Client: The target is a DUF2218 domain-containing protein from Actinomycetes: MTTHKTTLRSHADVSTPRGERWRKQLASHLGRRCEVVHDDDTITLLLAGGACAMTYDDTALHLAATGPDEGALSQVRHVIAVHLERFAADEGLHVVWDRA

The starting nanobody, numbered sequentially along its chain, is: QVQLQESGGGLVQPGGSLRLSCAASGSIASLDSMGWYRQPPGKQREWVATIFRSGRLIYADSVKGRFAISRDNAKNTVYLQMNDLKPEDTAVYYCNALKDLKFSWGQGTQVTVSS

A model of the two together, with the target as the first chain:
């Protein structure tokens, strides 16, 4: 099968002082069902035909979602946002994605 | 793994309508999403529409206003109503489902729009 590579991208900066904690929880929970790639200070989840790369600093968790089409990208964003918002319900986090 | 069986494809004139069905082997209420892709002759598979578990719907720009995705959880079936069909809609249509963060795919059903 010949594939033509097209990569759509979307980014979200989630304001939180607990970025390391939420990234670890996302990776631990979702990693039961998907491949987790560690590369220096980035953890990337491979899911729904796409990916979400996660980094953080003292003020935010940074999410970079990618997919080969709008359907796959939307699935990556949905899965990540639903789980993060559930884990961080007491903190009231909302994931707002930029327009890719 | 969920098994998916498409039906409803066929030959139709431009401006016509078809309704595709995708029957799942198990409960679709627990899936993260179901959707439709298509592969036109000689081209890459392209996304058409998705229905999320919540009921949210999204469509590719090329089909908005002409196609409608829906589901019947009791029958474990997803539908694609295709109206105002055009020659460029000619493709093999594939149903897919997202389970355990991975897509499962059906075998495809041919839709041919020919004047």
């Amino acid at each position: 099968m010949t594939t033509h590579k097209t990569t759509l991208r979307s980014h979200a900066d989630v304001s939180t002082p607990r970025g390391e904690r939420w990234r670890k929880q996302l990776a631990s929970h979702l990693g039961r069902r998907c491949e987790v790639v560690h590369d220096d200070d980035t953890i990337t989840l491979l899911l729904a035909g796409g990916a979400c790369a996660m980094t953080y600093d003292d003020t935010a968790l940074h999410l970079a979602a990618t997919g080969p089409d709008e359907g796959a990208l939307s699935q990556v964003r949905h899965v990540i946002a639903v789980h993060l918002e559930r884990f961080a319900a007491d903190e009231g986090l909302h994931v707002v994605w930029d327009r890719a | 793994q969920v098994q998916l069986q498409e039906s409803g494809g066929g030959l139709v004139q431009p401006g016509g309508s078809l309704r595709l069905s995708c029957a799942a082997s198990g409960s679709i209420a627990s899936l993260d999403s179901m959707g439709w892709y298509r592969q036109p002759p000689g081209k890459q598979r392209e996304w058409v529409a998705t229905i999320f578990r919540s009921g949210r719907l999204i469509y590719a720009d090329s089909v908005k206003g002409r196609f409608a995705i829906s589901r019947d959880n009791a029958k474990n079936t997803v539908y694609l109503q295709m109206n105002d069909l055009k020659p460029e809609d000619t493709a093999v249509y594939y149903c897919n489902a997202l389970k355990d963060l991975k897509f499962s795919w059906g075998q495809g059903t041919q839709v041919t729009v020919s004047s």

Consultant: The structures and binding effects are all computed, not measured, and may be mistaken.

Client: Quick sanity check on Y59K/L98Y/F103W: gain, loss, or wash?

Consultant: A large predicted loss. Binder L98 and F103 originally pack against target A48, with L98 also meeting target Q75, while binder Y59 has no steady contact. The variant finds no reliable pose. Larger rings may crowd this patch, but no substitution is isolated.

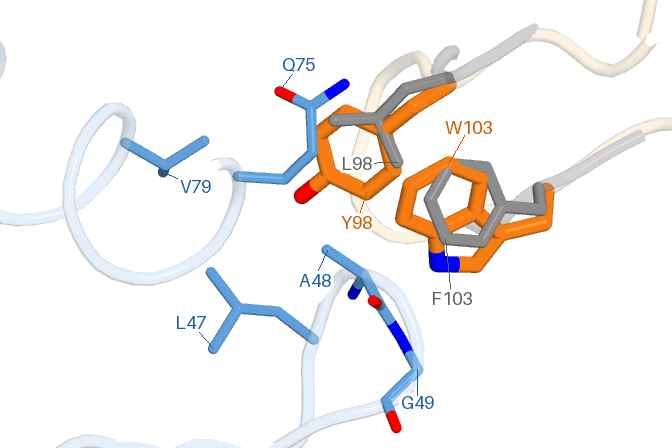
L98Y/F103W overlaid on the baseline pose near target A48, Q75 and V79, with old side chains gray, new ones orange and target residues blue. Each close-up shows one of several predicted models, with close polar atoms joined by dashes; some don't hold up in repeat predictions, and the text doesn't count them.

Client: What happens to affinity with L98G/D100G/F103L?

Consultant: Predicted affinity falls sharply, and no convincing complex forms. Binder D100 only grazes target R33, so the likelier cost is stripping hydrophobic cover from target A48. Two glycines may also loosen CDR3.

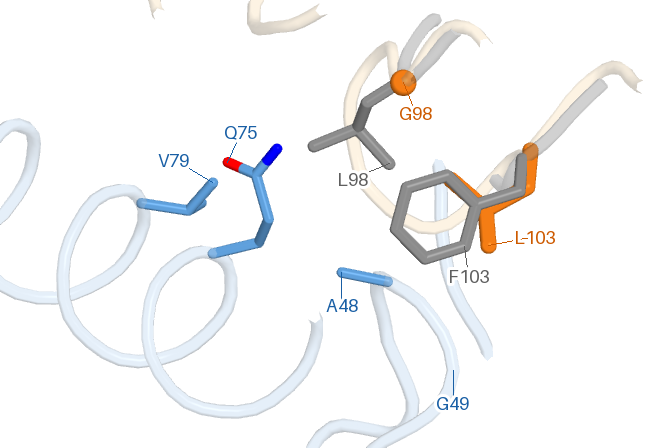
L98G/F103L overlaid on the baseline pose near target A48, Q75 and V79.

Client: Identify the impact of S33D/F52M on binding strength.

Consultant: Modelled strength decreases greatly. Binder S33 in CDR1 hydrogen-bonds to target Q75, and binder F52 in CDR2 lies against target S74, Q75 and H78. The variant cannot be placed confidently, perhaps because aspartate's charge is costly to bury.

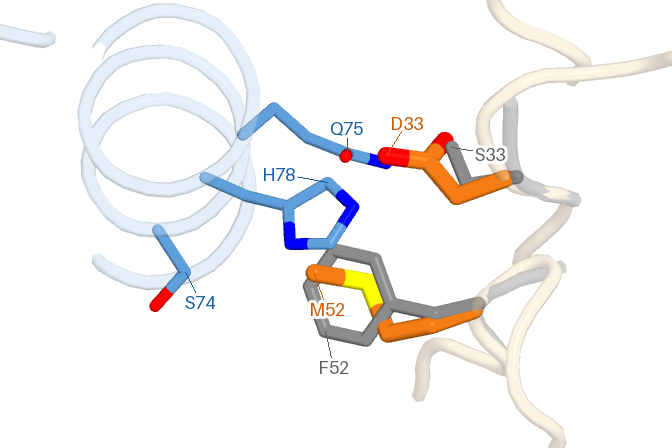
S33D/F52M overlaid on the baseline pose near target S74, Q75 and H78.

Client: Characterise the binding outcome of S54N.

Consultant: Improved predicted binding, making this the baseline. The CDR2 serine has no steady contact, whereas the longer asparagine just reaches target H78. So light a touch hardly explains the gain.

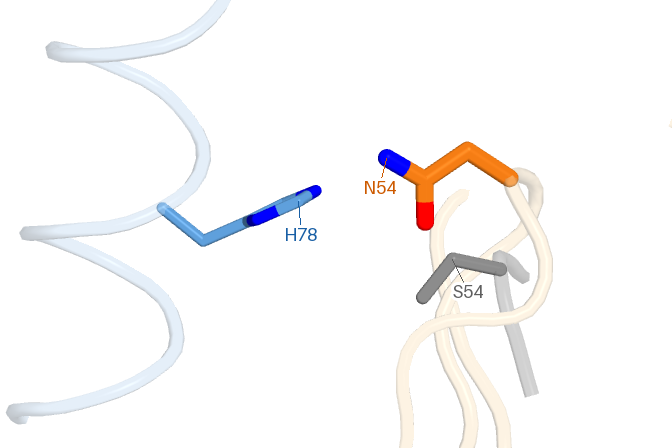
S54N beside target H78.

Client: Is L101S/F103Y a gain, loss, or wash?

Consultant: A heavy predicted loss, with no dependable pose. Binder L101 nestles among target R33, C34, L47 and V79, while binder F103 meets target A48 and Q75. Serine probably leaves that largely hydrophobic patch unfilled, though tyrosine's hydroxyl could also interfere.

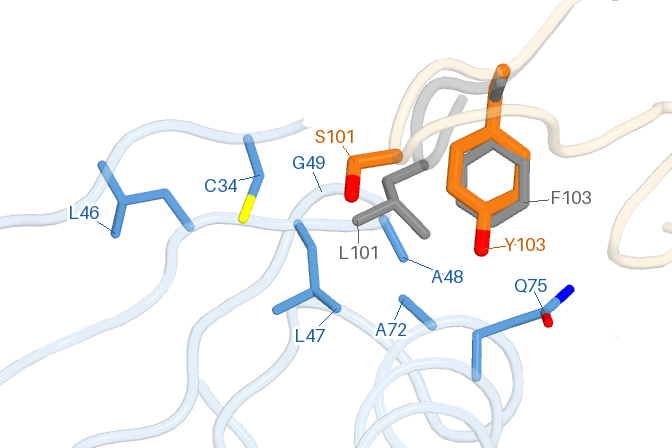
L101S/F103Y overlaid on the baseline pose near target C34, L47, A48 and Q75.

Client: How does affinity respond to T50S/L101P/F103V?

Consultant: Computed affinity falls. Binder P101 keeps the backbone hydrogen bond to target A48 but loses target C34, L47 and V79. Binder V103 loses target Q75, and binder 50 trades a faint touch on Q75 for one on target G71. New contacts from binder D32 and D100 apparently cannot repay the lost packing.

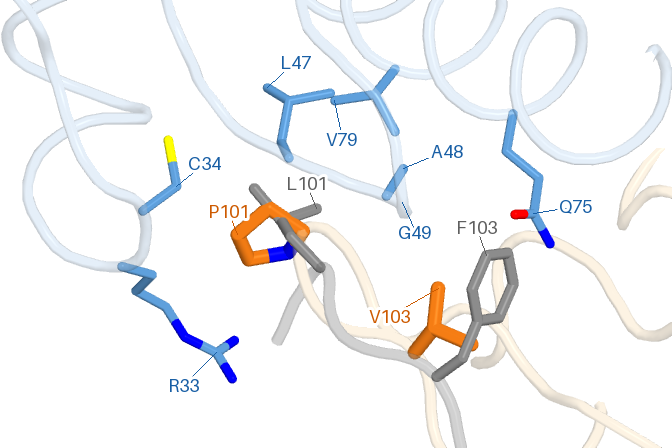
L101P/F103V near target R33, C34, L47, A48 and V79.

Client: What is the impact of R56E/L98F on binding strength?

Consultant: Predicted strength increases, and both substitutions enter the baseline. Binder F98 retains target A48 and Q75 and adds V79, a plausible hydrophobic gain. Binder 56 gives up a marginal contact with target H78. The improvement comes despite binder Y37 losing target D69 and binder L101 losing target L47.

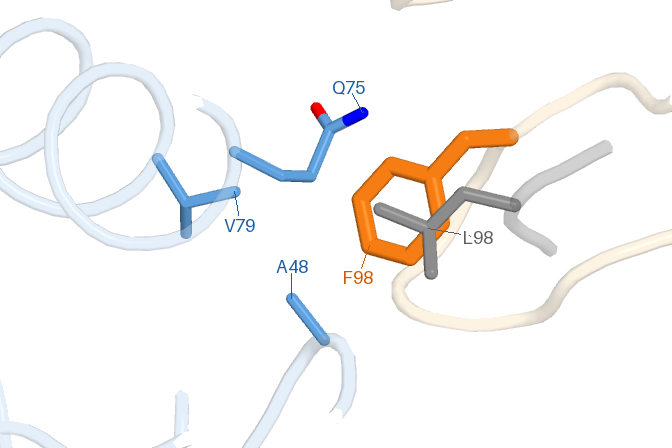
L98F near target A48, Q75 and V79.

Client: Characterise the outcome of F98Y/D100G/F103T.

Consultant: Severely impaired binding in the model. The pose moves, binder 98 loses target V79, and binder 100 and 103 let go of target R33 and A48. An added hydroxyl and a small polar threonine probably suit the nonpolar surface poorly.

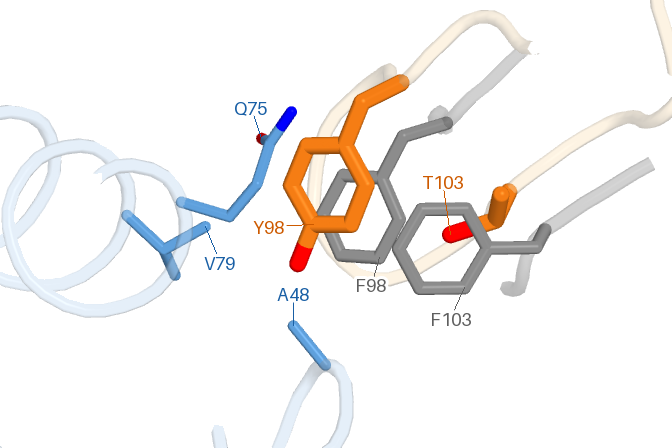
F98Y/F103T near target A48, Q75 and V79.

Client: Quick check on F52R/F98I/L101T: gain, loss, or wash?

Consultant: A major predicted loss, without a trustworthy pose. Three packing residues change together: binder F52 on the target's S74–H78 stretch, and binder F98 and L101, which share target V79. Added charge and reduced hydrophobic bulk could each contribute.

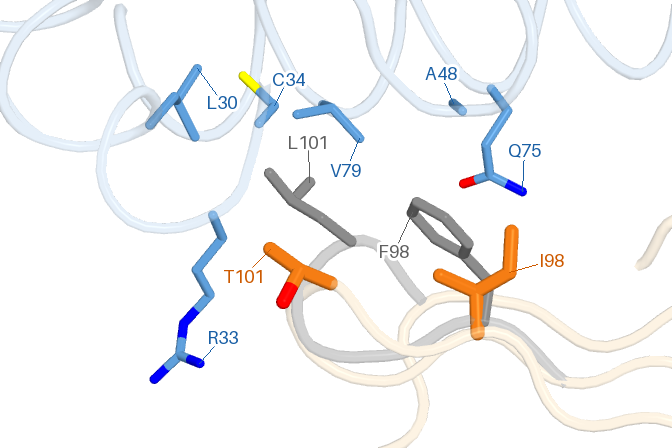
F98I/L101T overlaid on the baseline pose near target R33, C34, A48 and V79.

Client: What happens to affinity with F52G/E56L?

Consultant: Expected affinity drops steeply, and the docking becomes uncertain. Glycine removes the ring covering target S74, Q75 and H78. Leucine at binder 56, previously without steady contact, apparently does not compensate.

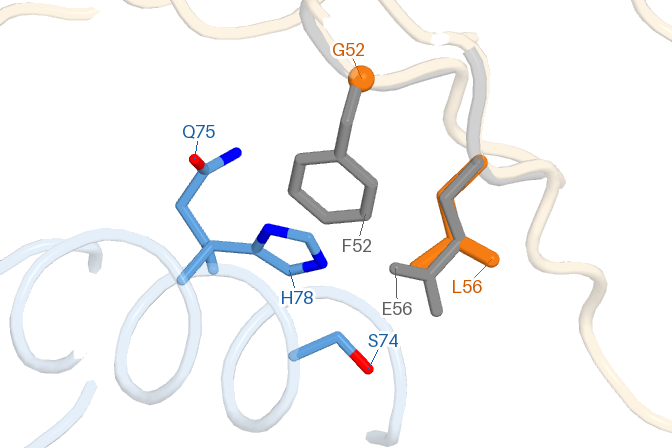
F52G/E56L overlaid on the baseline pose near target S74, Q75 and H78.

Client: Identify the impact of S33K/F52W/F103M.

Consultant: Predicted binding strength decreases greatly, with no credible pose. Lysine replaces the serine bonded to target Q75, tryptophan enlarges the ring beside target H78, and methionine replaces the ring on target A48. Crowding against the helix is one possible cause.

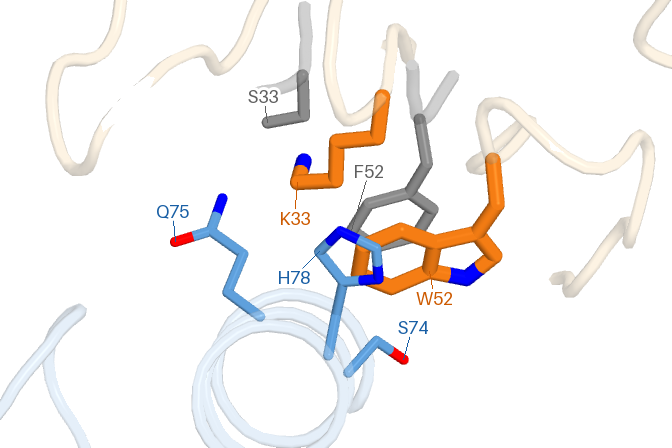
S33K/F52W near target S74, Q75 and H78.

Client: Characterise the outcome of T50S/F52G/R53S.

Consultant: Improved modelled binding, giving a new baseline. The nanobody repositions: its S50 now hydrogen-bonds to target H78, its S33 packs against that histidine, and its W47 reaches target S74. Binder D32 gains a salt bridge to target R86, which binder S53 also brushes. Binder L101 loses target V79, and binder F103 loses target A48.

F52G fares badly alongside E56L, so context matters. Removing the ring may help only when smaller neighbours let CDR2 settle differently.

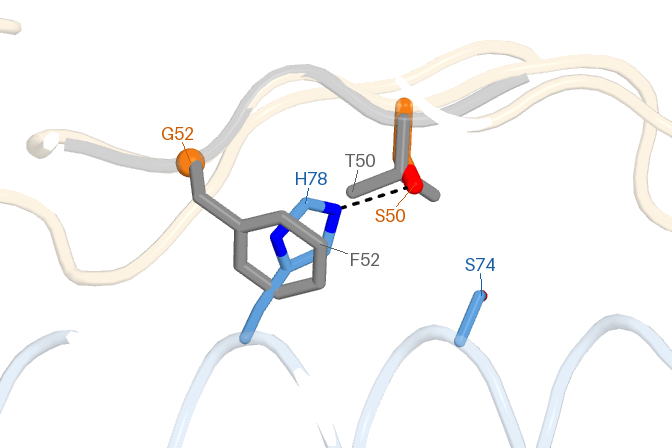
T50S/F52G near target S74 and H78, with the old binder overlaid on the new pose.

Client: S50T/N54S: gain, loss, or wash?

Consultant: A large computed loss, with no reliable placement. In the baseline, binder S50 bonds to target H78, and binder N54 lies on target V82 while hydrogen-bonding to E85. Threonine's methyl may no longer fit, and serine may be too short.

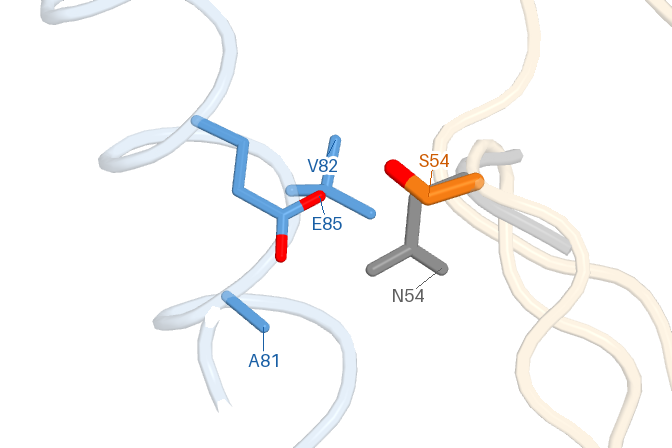
N54S overlaid on the baseline pose near target A81, V82 and E85.

Client: What does S33R in the binder do to affinity?

Consultant: Predicted affinity plunges, and this substitution alone leaves the pose unresolved. The serine bonds to target Q75 while tucked against H78, where there is probably no room for a long, charged arginine.

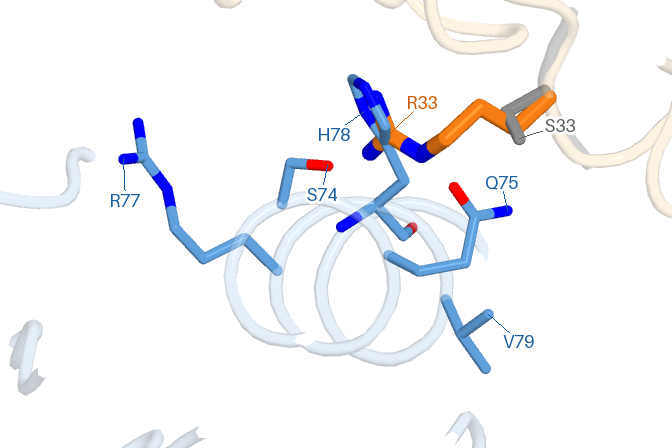
Binder S33R overlaid on the baseline pose near target Q75, H78 and V79.

Client: Identify the impact of S53D/D100Y.

Consultant: Modelled binding strength decreases sharply, and no clear complex emerges. Binder S53 skims target V82 and R86, and binder D100 rests against target R33. Tyrosine removes a negative charge beside that arginine, which may matter, but the two effects cannot be separated.

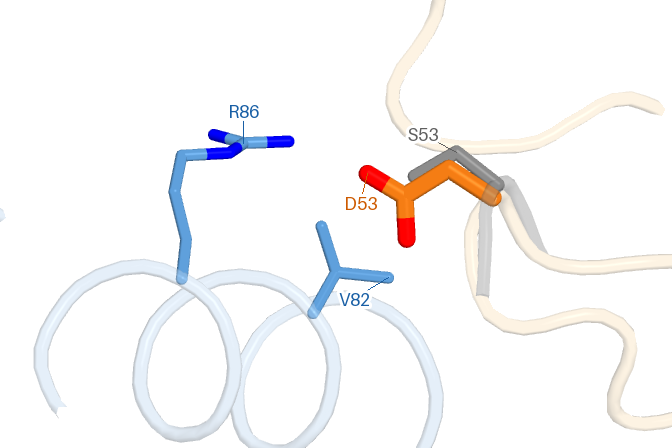
S53D overlaid on the baseline pose near target V82 and R86.

Client: Characterise the outcome of S33D/I51L.

Consultant: Greatly impaired predicted binding, with no settled pose. Binder I51 only grazes target H78, so suspicion falls on putting a carboxylate into the serine's snug site beside target Q75 and H78.

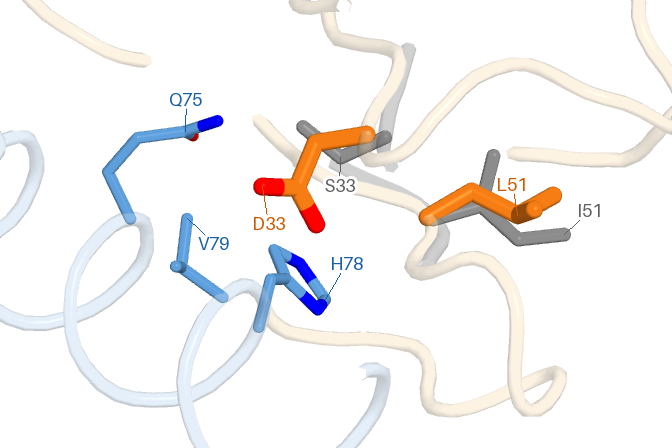
S33D/I51L overlaid on the baseline pose near target Q75, H78 and V79.

Client: Quick check on E56D/I58M: gain, loss, or wash?

Consultant: A predicted gain, and both are kept. Binder M58 covers target S74, R77 and H78 as isoleucine does, and binder N54 adds packing against target E85. Yet binder 56 loses its salt bridge to target R77 and approaches the like-charged E85. Flexible methionine may fit better, but the contacts do not clearly explain the result.

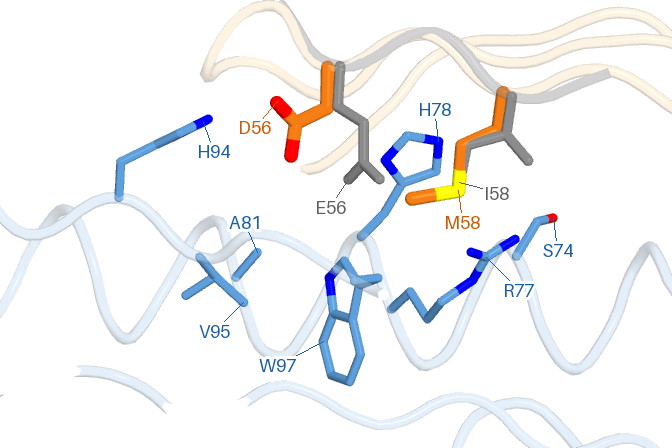
E56D/I58M near target S74, R77, H78 and A81.

Client: Which design comes out best overall?

Consultant: That variant, predicted to bind far better than the start. It carries T50S/F52G/R53S/S54N/R56D/I58M/L98F: QVQLQESGGGLVQPGGSLRLSCAASGSIASLDSMGWYRQPPGKQREWVASIGSNGDLMYADSVKGRFAISRDNAKNTVYLQMNDLKPEDTAVYYCNAFKDLKFSWGQGTQVTVSS

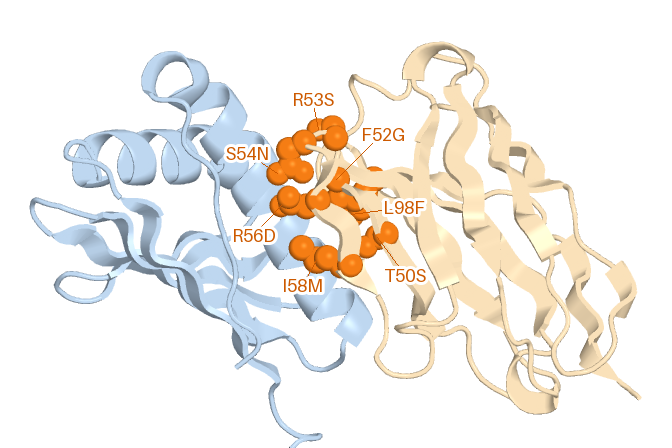
The whole final complex, with the target pale blue, the binder pale orange and side chains that differ from the start as orange spheres.

Client: What does this target want from a binder?

Consultant: The predictions favor compact polar residues along the target helix from Q75 to R86. Binder S33, S50, N54 and S53 hydrogen-bond to target Q75, H78, E85 and R86 respectively. Glycine at binder 52 is favored together with serines at 50 and 53. Acidic binder D32 and D100 pair with target R86 and R33.

They also favor hydrophobic packing around those bonds: binder W47 on target E70, G71 and S74; binder M58 on target S74, R77 and H78; binder F98 on target Q75 and V79; binder L101 on target R33, C34 and L47; and binder F103 on target Q75.

They argue against charge or bulk at binder 33, tyrosine at 98, smaller residues at 101, and replacing D100 or F103. Of those warnings, only the one against S33R rests on a lone substitution; the rest are inferred from combinations.